# Fitting an antibody to a charged phosphatase surface

This site poses a mixed chemical problem: acidic and basic side chains lie among exposed nonpolar ones, on both loops and helices. A binder must cover the oily patches without burying charges that have no partner. The target is a tyrosine-specific protein phosphatase domain-containing protein from Rhodobacterales, and the binder is an antibody Fv.

Target: MPGKFSSFHEDFSQLVSSGPKVVVTCATTAEMIDCSANSLPQKLQNLEIKWFQLNVDDFQVPDKNNEEKWKYLLPTFKNTVLSGGGVIFNCLGGCGRSGMFSMRLLREMGWSAEHALERLRSFRPCAIETEDQMSWASKVD

Starting design: VH: QVQLQESGPGLVKPSQTLSLTCSFSGFPPKKYIPVRGWIRQPSGKGLEWLAHIDWLGMKYYNPSLKSRLTISKDTSKNQVSLKITSVTAADTAVYFCAHAGIRRLPFDYWGQGTLVTVSS VL: DIQMTQSTSSLSASVGDRVTITCRASQSIGSDLNWYQQKPGKAVKLLIYYASSLQSGVPSRFSGSGSGTDYTLTISSLQQEDFATYFCQQAYVYPITFGQGTKLEIK

The predicted pose of the binder on its target:
């Protein structure tokens, strides 16, 4: 599961080593620039990995626009997983946003909230950092 | 004025259940979901993480002891409790409660520890 | 499980010395490495988190470094109150694990 990357070079190798089909950056464009991650979309594209962004502030949940973008992208994420491909959510300075979207995808795939959280935290103990993020992640459309 | 206070029996006989309680006070509000739990240290040995619970109720146990451990919280009293069943001399240790309120879960506050001796 | 190894179980040093304590993880832990100080009869104290971030209230003579599998704690000028046991710890994956400790003794 994503959300552990702190530097572009080291994190990029780790990110692509699992062979994902889709990578979703759950951070603002300003954060990407501050972390020198602004070339990440091009590097992923060169490896034929699809890249998307959910422009969510640190410690926050999606606003109305990002919620609509999530709903639009969700069929792509579900179909990728159902086809045996990997979808990675990453955030650039923590594990809250990436954990939130990862849990939400598992919920949309039919996992119970308890099982989804247990699974995510078995890979990253700090997944989902705030109560608001937990509440959003637990929903099912 | 963060304060963590362990409370335990001091002496427990083999095969009995060891019960520990920790009271937490003086913590400022934080936007992170805090984690609180237990670490032990046998005499002259290292630290062993036992269990922790987040403030939404998710529980995590050291798999080497999982069948014998129960962690619980009492939100109204700001307390976290641990039970260890079927104790042996190997469970003799100083038991610490701890709090993680910083991202990625370093234990930023610990109690002073309470010694529990398992002896006939 | 991730093993945390502190290769030195005890160190002798004098006040004013620069001291380095090492810790090795059995696999990469993404800088999710914390350092603690333990003195007898006192609560364990967090010194360094995320490998290099100094906890509030900890003197600046303490510093941490490292990445991947290899990490160090440095005390730039040892003080009388720094004689203690030092533990590293990872929280990258469950179970949470600690190094066995390095006891820093007065020479």

Residues are numbered sequentially along each chain, not by an antibody convention. All structures and binding changes here are computational predictions, not measurements.

## Trial 1: Heavy-chain M58

Q: Is heavy-chain M to H at position 58 expected to enhance or reduce affinity?

A: It is expected to enhance it greatly, and the variant becomes the running best. In CDR-H2, a flexible thioether gives way to a flat, polar ring, but both rest against target L117. Elsewhere, heavy-chain R103 gains contact with target G94, and heavy-chain R104 leaves target C126. These small shifts do not explain so large a gain.

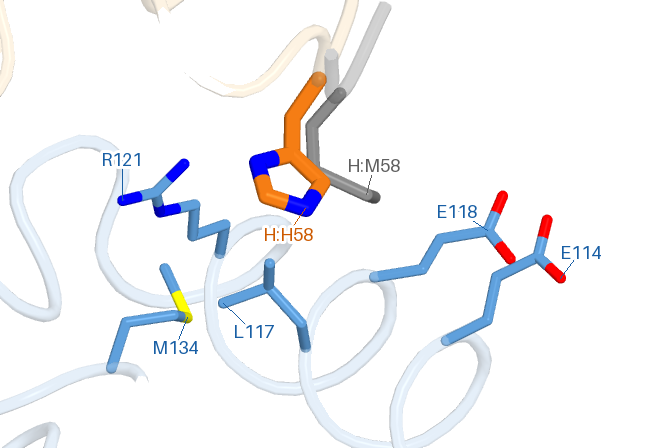
Heavy-chain M to H at position 58, with the old side chain gray, the new one orange, and target residues including L117, R121 and M134 blue. Throughout, dashed lines are the polar contacts of just the one model drawn; the description keeps to bonds found in a majority of the models.

## Trial 2: Heavy-chain I102

Q: Is the antibody predicted to bind better with heavy-chain I to T at position 102?

A: No, about the same, so the running best stands. Neither side chain keeps a steady hold on the target from this CDR-H3 position, which may be why a smaller, more polar residue is tolerated.

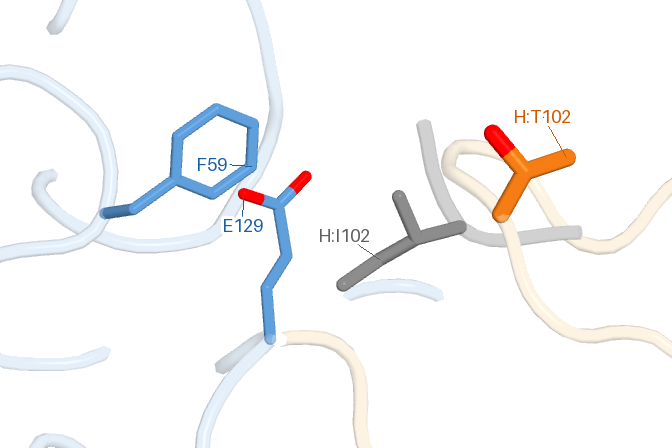
Heavy-chain I to T at position 102, with target F59 and E129.

## Trial 3: Heavy-chain L56

Q: Does heavy-chain L to D at position 56 make the antibody less effective at binding?

A: Yes, it is predicted to be far less effective, and leucine stays. This CDR-H2 leucine lies against target E131 and M134, whereas the aspartate variant cannot be placed reliably. Aspartate probably sacrifices nonpolar contact while bringing a negative charge toward E131.

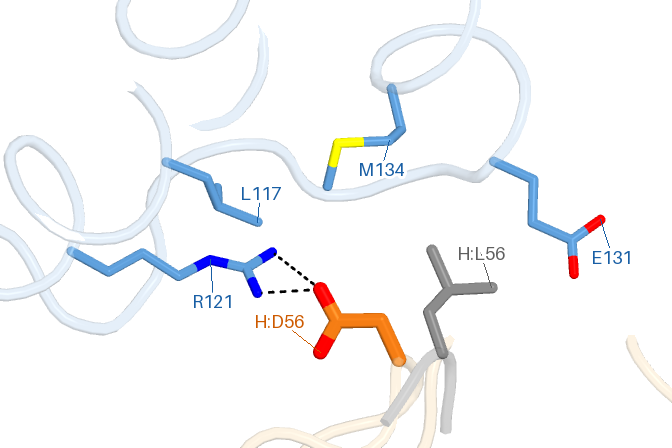
Heavy-chain L to D at position 56, with target L117, R121, E131 and M134.

## Trial 4: Heavy-chain I33

Q: Which way does predicted binding move with heavy-chain I to K at position 33?

A: Sharply downward, so isoleucine is kept. This CDR-H1 residue forms a backbone-to-backbone hydrogen bond with target E129 and nestles against E129, T130 and E131. With lysine, no dependable binding arrangement emerges. Despite the nearby acids, a long, charged chain seems a poor replacement for a compact, branched one.

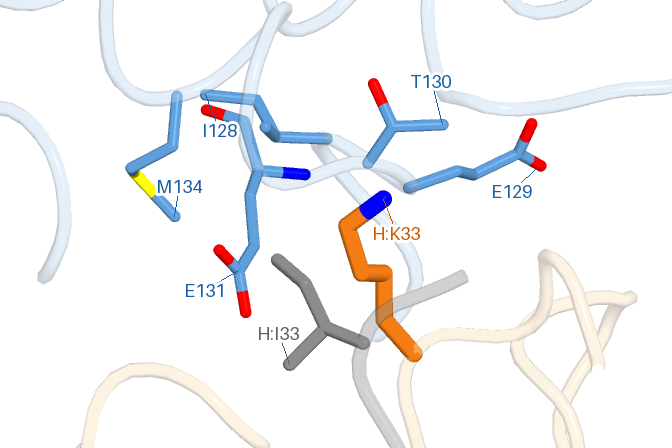
Heavy-chain I to K at position 33, laid onto the earlier design's pose, with target E129, T130 and E131.

## Trial 5: Heavy-chain R103

Q: Would heavy-chain R to P at position 103 leave binding unaffected?

A: No, predicted binding drops steeply, and arginine stays. From CDR-H3, it forms salt bridges with target D58 and E129, hydrogen-bonds to the backbone of target G93, and leans on target F59, G93, G94 and E129. The proline variant's placement is uncertain, but proline offers neither a charge nor a hydrogen-bond donor, a likely reason for the loss.

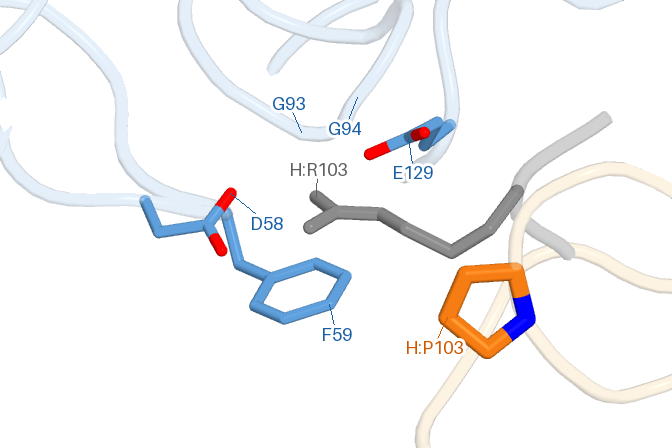
Heavy-chain R to P at position 103, laid onto the earlier design's pose, with target D58, F59, G93 and E129.

## Trial 6: Heavy-chain L56

Q: Suppose I am considering ordering heavy-chain L to H at position 56. Is it predicted to bind better or worse than the running best?

A: Worse, so it is set aside. Histidine still touches target E131 and adds a hydrogen bond to it, but lacks leucine's contact with target M134. The polar bond apparently fails to repay the loss of a nonpolar side chain.

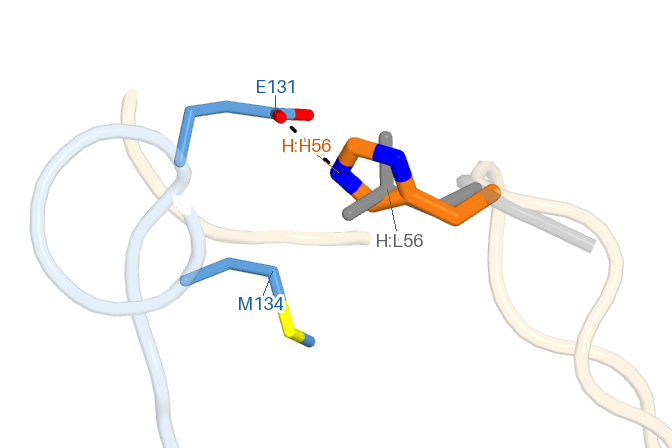
Heavy-chain L to H at position 56, with target E131 and M134.

## Trial 7: Heavy-chain K31

Q: Is heavy-chain K to W at position 31 expected to enhance or reduce affinity?

A: It is expected to do neither, and lysine remains. Both residues meet target F59 from CDR-H1, but with tryptophan, neighboring heavy-chain Y32 loses its own contact with F59. The large ring may simply trade one contact for another.

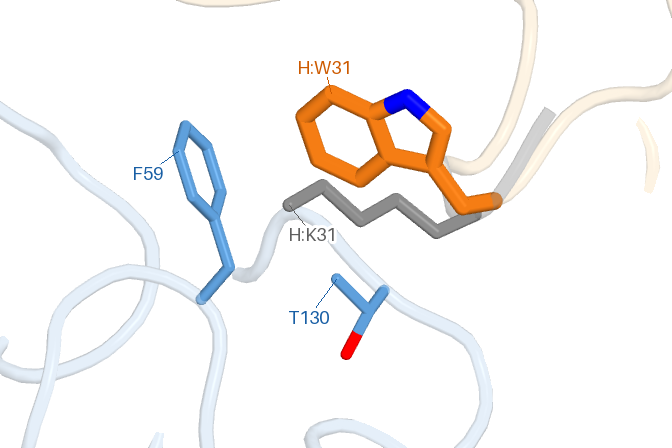
Heavy-chain K to W at position 31, with target F59 and T130.

## Trial 8: Light-chain Y50

Q: Is the antibody predicted to bind better with light-chain Y to W at position 50?

A: Yes, better, and the substitution joins heavy-chain H58 in the running best. Neither aromatic residue steadily touches the target from this CDR-L2 position. Heavy-chain R104 regains target C126, while heavy-chain R103 loses target G94. The larger ring might influence CDR-H3 indirectly, but the contacts do not establish a cause.

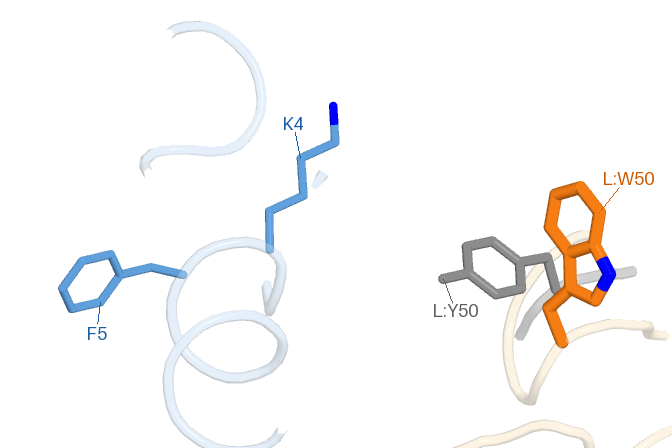
Light-chain Y to W at position 50, with target K4 and F5.

## Trial 9: Heavy-chain R103

Q: With light-chain W50 in place, does heavy-chain R to P at position 103 make binding less effective?

A: Yes, computed binding is far weaker, so arginine is retained. Proline touches target F59 and E129, but the salt bridges and the hydrogen bond to target G93 vanish. Heavy-chain H58 also loses target M134, and heavy-chain L105 loses target C126. Heavy-chain R104 no longer sits near the like-charged target R124, but any relief appears too small to compensate.

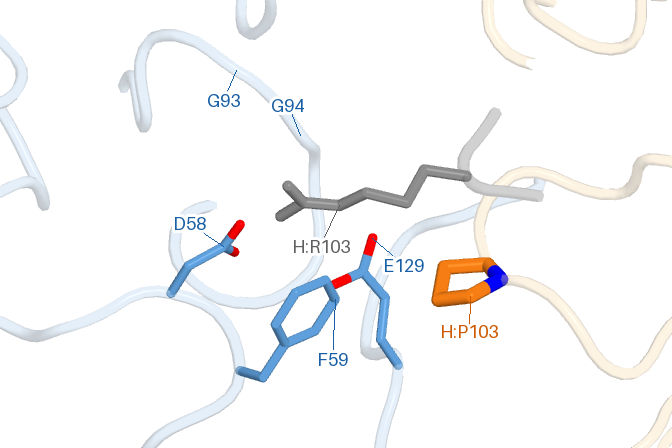
Heavy-chain R to P at position 103, with target D58, F59, G93 and E129.

## Trial 10: Heavy-chain H58

Q: Which way does predicted binding move with heavy-chain H to M at position 58?

A: Far downward, so histidine stays. In the running best it lies against target L117 and M134, and restoring methionine leaves the complex without a trustworthy placement. This agrees with trial 1 and suggests that the ring suits this patch better than the flexible chain.

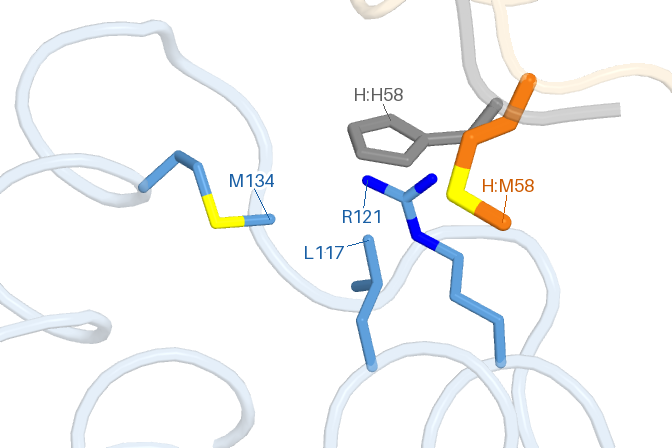
Heavy-chain H to M at position 58, with target L117, R121 and M134.

## Trial 11: Light-chain V93

Q: Would light-chain V to D at position 93 leave binding unaffected?

A: No, predicted binding drops, and valine is kept. This CDR-L3 valine only grazes target F123 and P125; aspartate grazes these and S122. Heavy-chain H58 loses target M134, and heavy-chain R104 loses target C95. An unpaired charge beside nonpolar residues may be costly, though such faint contacts leave the cause uncertain.

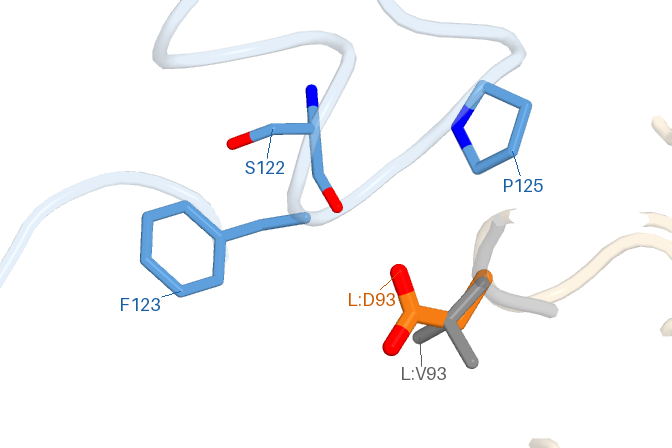
Light-chain V to D at position 93, with target S122, F123 and P125.

## Trial 12: Light-chain Y92

Q: If I order light-chain Y to V at position 92, should I expect better or worse binding than the running best?

A: Neither; predicted binding is about the same, and tyrosine remains. In CDR-L3, tyrosine rests on target R124, whereas valine merely brushes target F123, R124 and P125. Heavy-chain R104 gains a hydrogen bond to the backbone of target G93, which may offset the reduced packing.

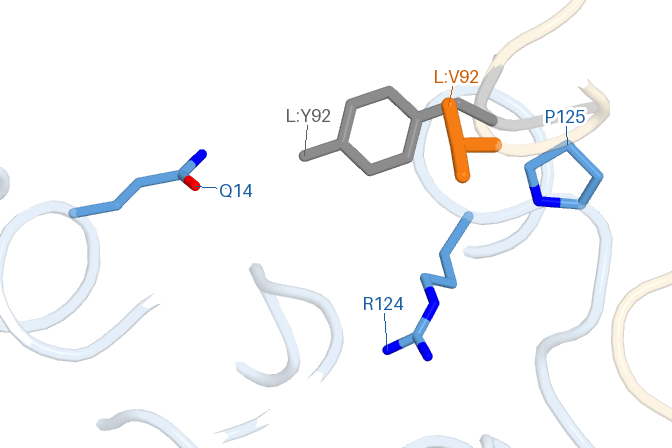
Light-chain Y to V at position 92, with target Q14, R124 and P125.

## Trial 13: Heavy-chain I33

Q: Is heavy-chain I to W at position 33 expected to enhance or reduce affinity?

A: It is expected to reduce it greatly, so isoleucine stays. Tryptophan only skims target E129, giving up the backbone hydrogen bond and the close fit along target E129, T130 and E131. Heavy-chain R104 also loses target C95. Together with the lysine result, this suggests that the position needs a compact shape.

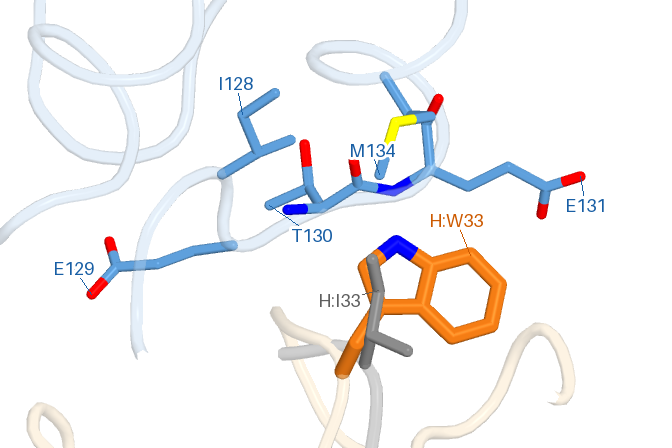
Heavy-chain I to W at position 33, with target E129, T130 and E131.

## Trial 14: Heavy-chain L56

Q: Is the antibody predicted to bind better with heavy-chain L to R at position 56?

A: No, far worse, and leucine is retained. Arginine keeps contact with target E131 and M134 and even adds a salt bridge to E131, so the contacts alone do not explain the loss. Since aspartate and histidine also fare worse, the cost of stripping water from a polar group here is a plausible common cause.

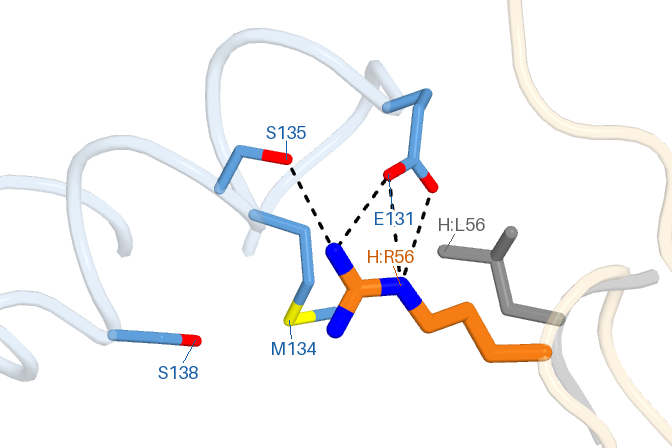
Heavy-chain L to R at position 56, with target E131, M134, S135 and S138.

## Trial 15: Heavy-chain G101

Q: Does heavy-chain G to E at position 101 make the antibody less effective at binding?

A: No, it is predicted to be about equally effective, and glycine stays. Neither residue steadily contacts the target, but other CDR-H3 contacts shift. Heavy-chain I102 gains target C126 and E129, and heavy-chain R103 gains target G94. Heavy-chain R104 loses target C95 and C126, and heavy-chain L105 also loses C126. These changes may roughly cancel.

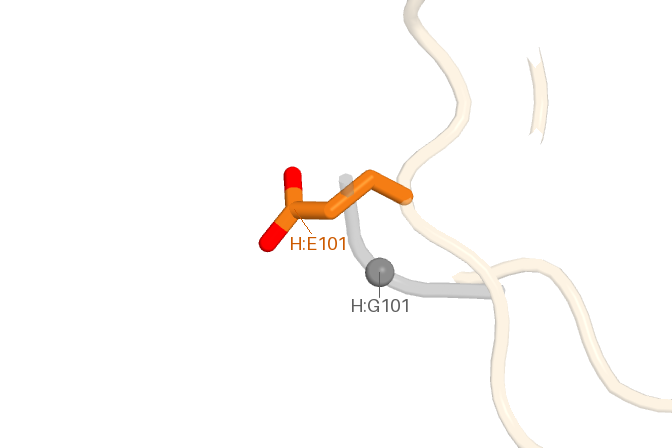
Heavy-chain G to E at position 101, with no target residue close enough to be drawn.

## Trial 16: Heavy-chain H58

Q: Which way does predicted binding move with heavy-chain H to D at position 58?

A: Steeply downward, so histidine is kept. Its packing against target L117 and M134 gives way to glancing contact with target L117 and R121, with no salt bridge. Aspartate is probably too short and too strongly hydrated to cover this patch.

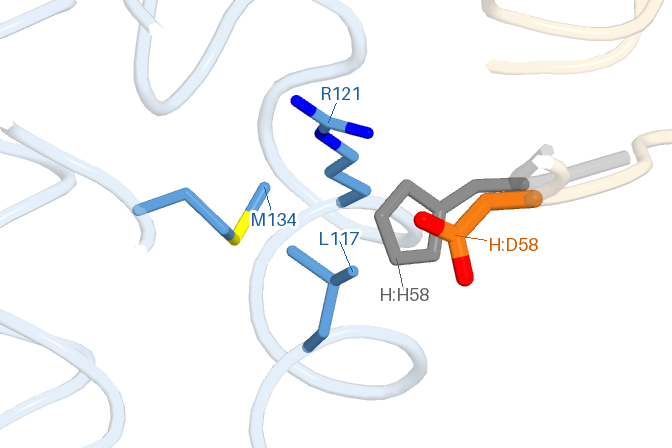
Heavy-chain H to D at position 58, with target L117, R121 and M134.

## What this target wants from a binder

The best design overall carries heavy-chain M to H at position 58 and light-chain Y to W at position 50. It is predicted to bind far better than the start, with moderate confidence in its modelled interface.

Final design: VH: QVQLQESGPGLVKPSQTLSLTCSFSGFPPKKYIPVRGWIRQPSGKGLEWLAHIDWLGHKYYNPSLKSRLTISKDTSKNQVSLKITSVTAADTAVYFCAHAGIRRLPFDYWGQGTLVTVSS VL: DIQMTQSTSSLSASVGDRVTITCRASQSIGSDLNWYQQKPGKAVKLLIYWASSLQSGVPSRFSGSGSGTDYTLTISSLQQEDFATYFCQQAYVYPITFGQGTKLEIK

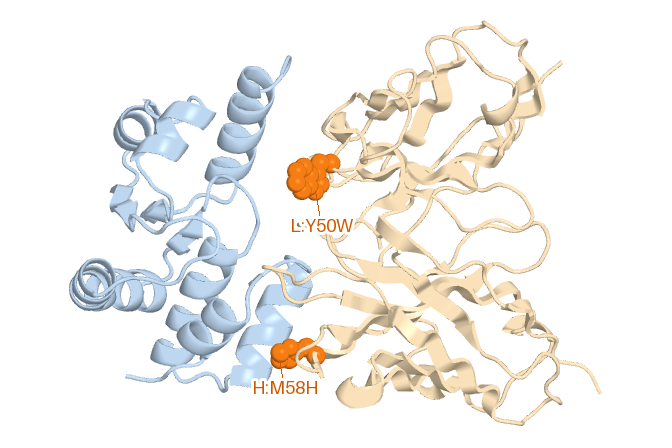
The whole final complex, with the target pale blue, the binder pale orange, and side chains that differ from the start as orange spheres.

The predictions favor an interface carried by heavy-chain residues: arginine at 103 to pair with target D58 and E129, compact isoleucine at 33 along target E129 to E131, nonpolar leucine at 56 against target E131 and M134, and histidine at 58 over target L117 and M134. They also favor light-chain W50, although it makes no steady target contact. Modelled salt bridges join heavy-chain D54 to target R121 and light-chain D32 to target R124, but no trial tests them.

Heavy-chain positions 31, 101 and 102 and light-chain position 92 tolerate the substitutions tried. The predictions disfavor aspartate at light-chain 93 and, in the heavy chain, long or bulky residues at 33, polar or charged ones at 56, methionine or aspartate at 58, and proline at 103. As position 56 shows, they can favor a well-fitted nonpolar side chain even over one that adds a hydrogen bond or salt bridge.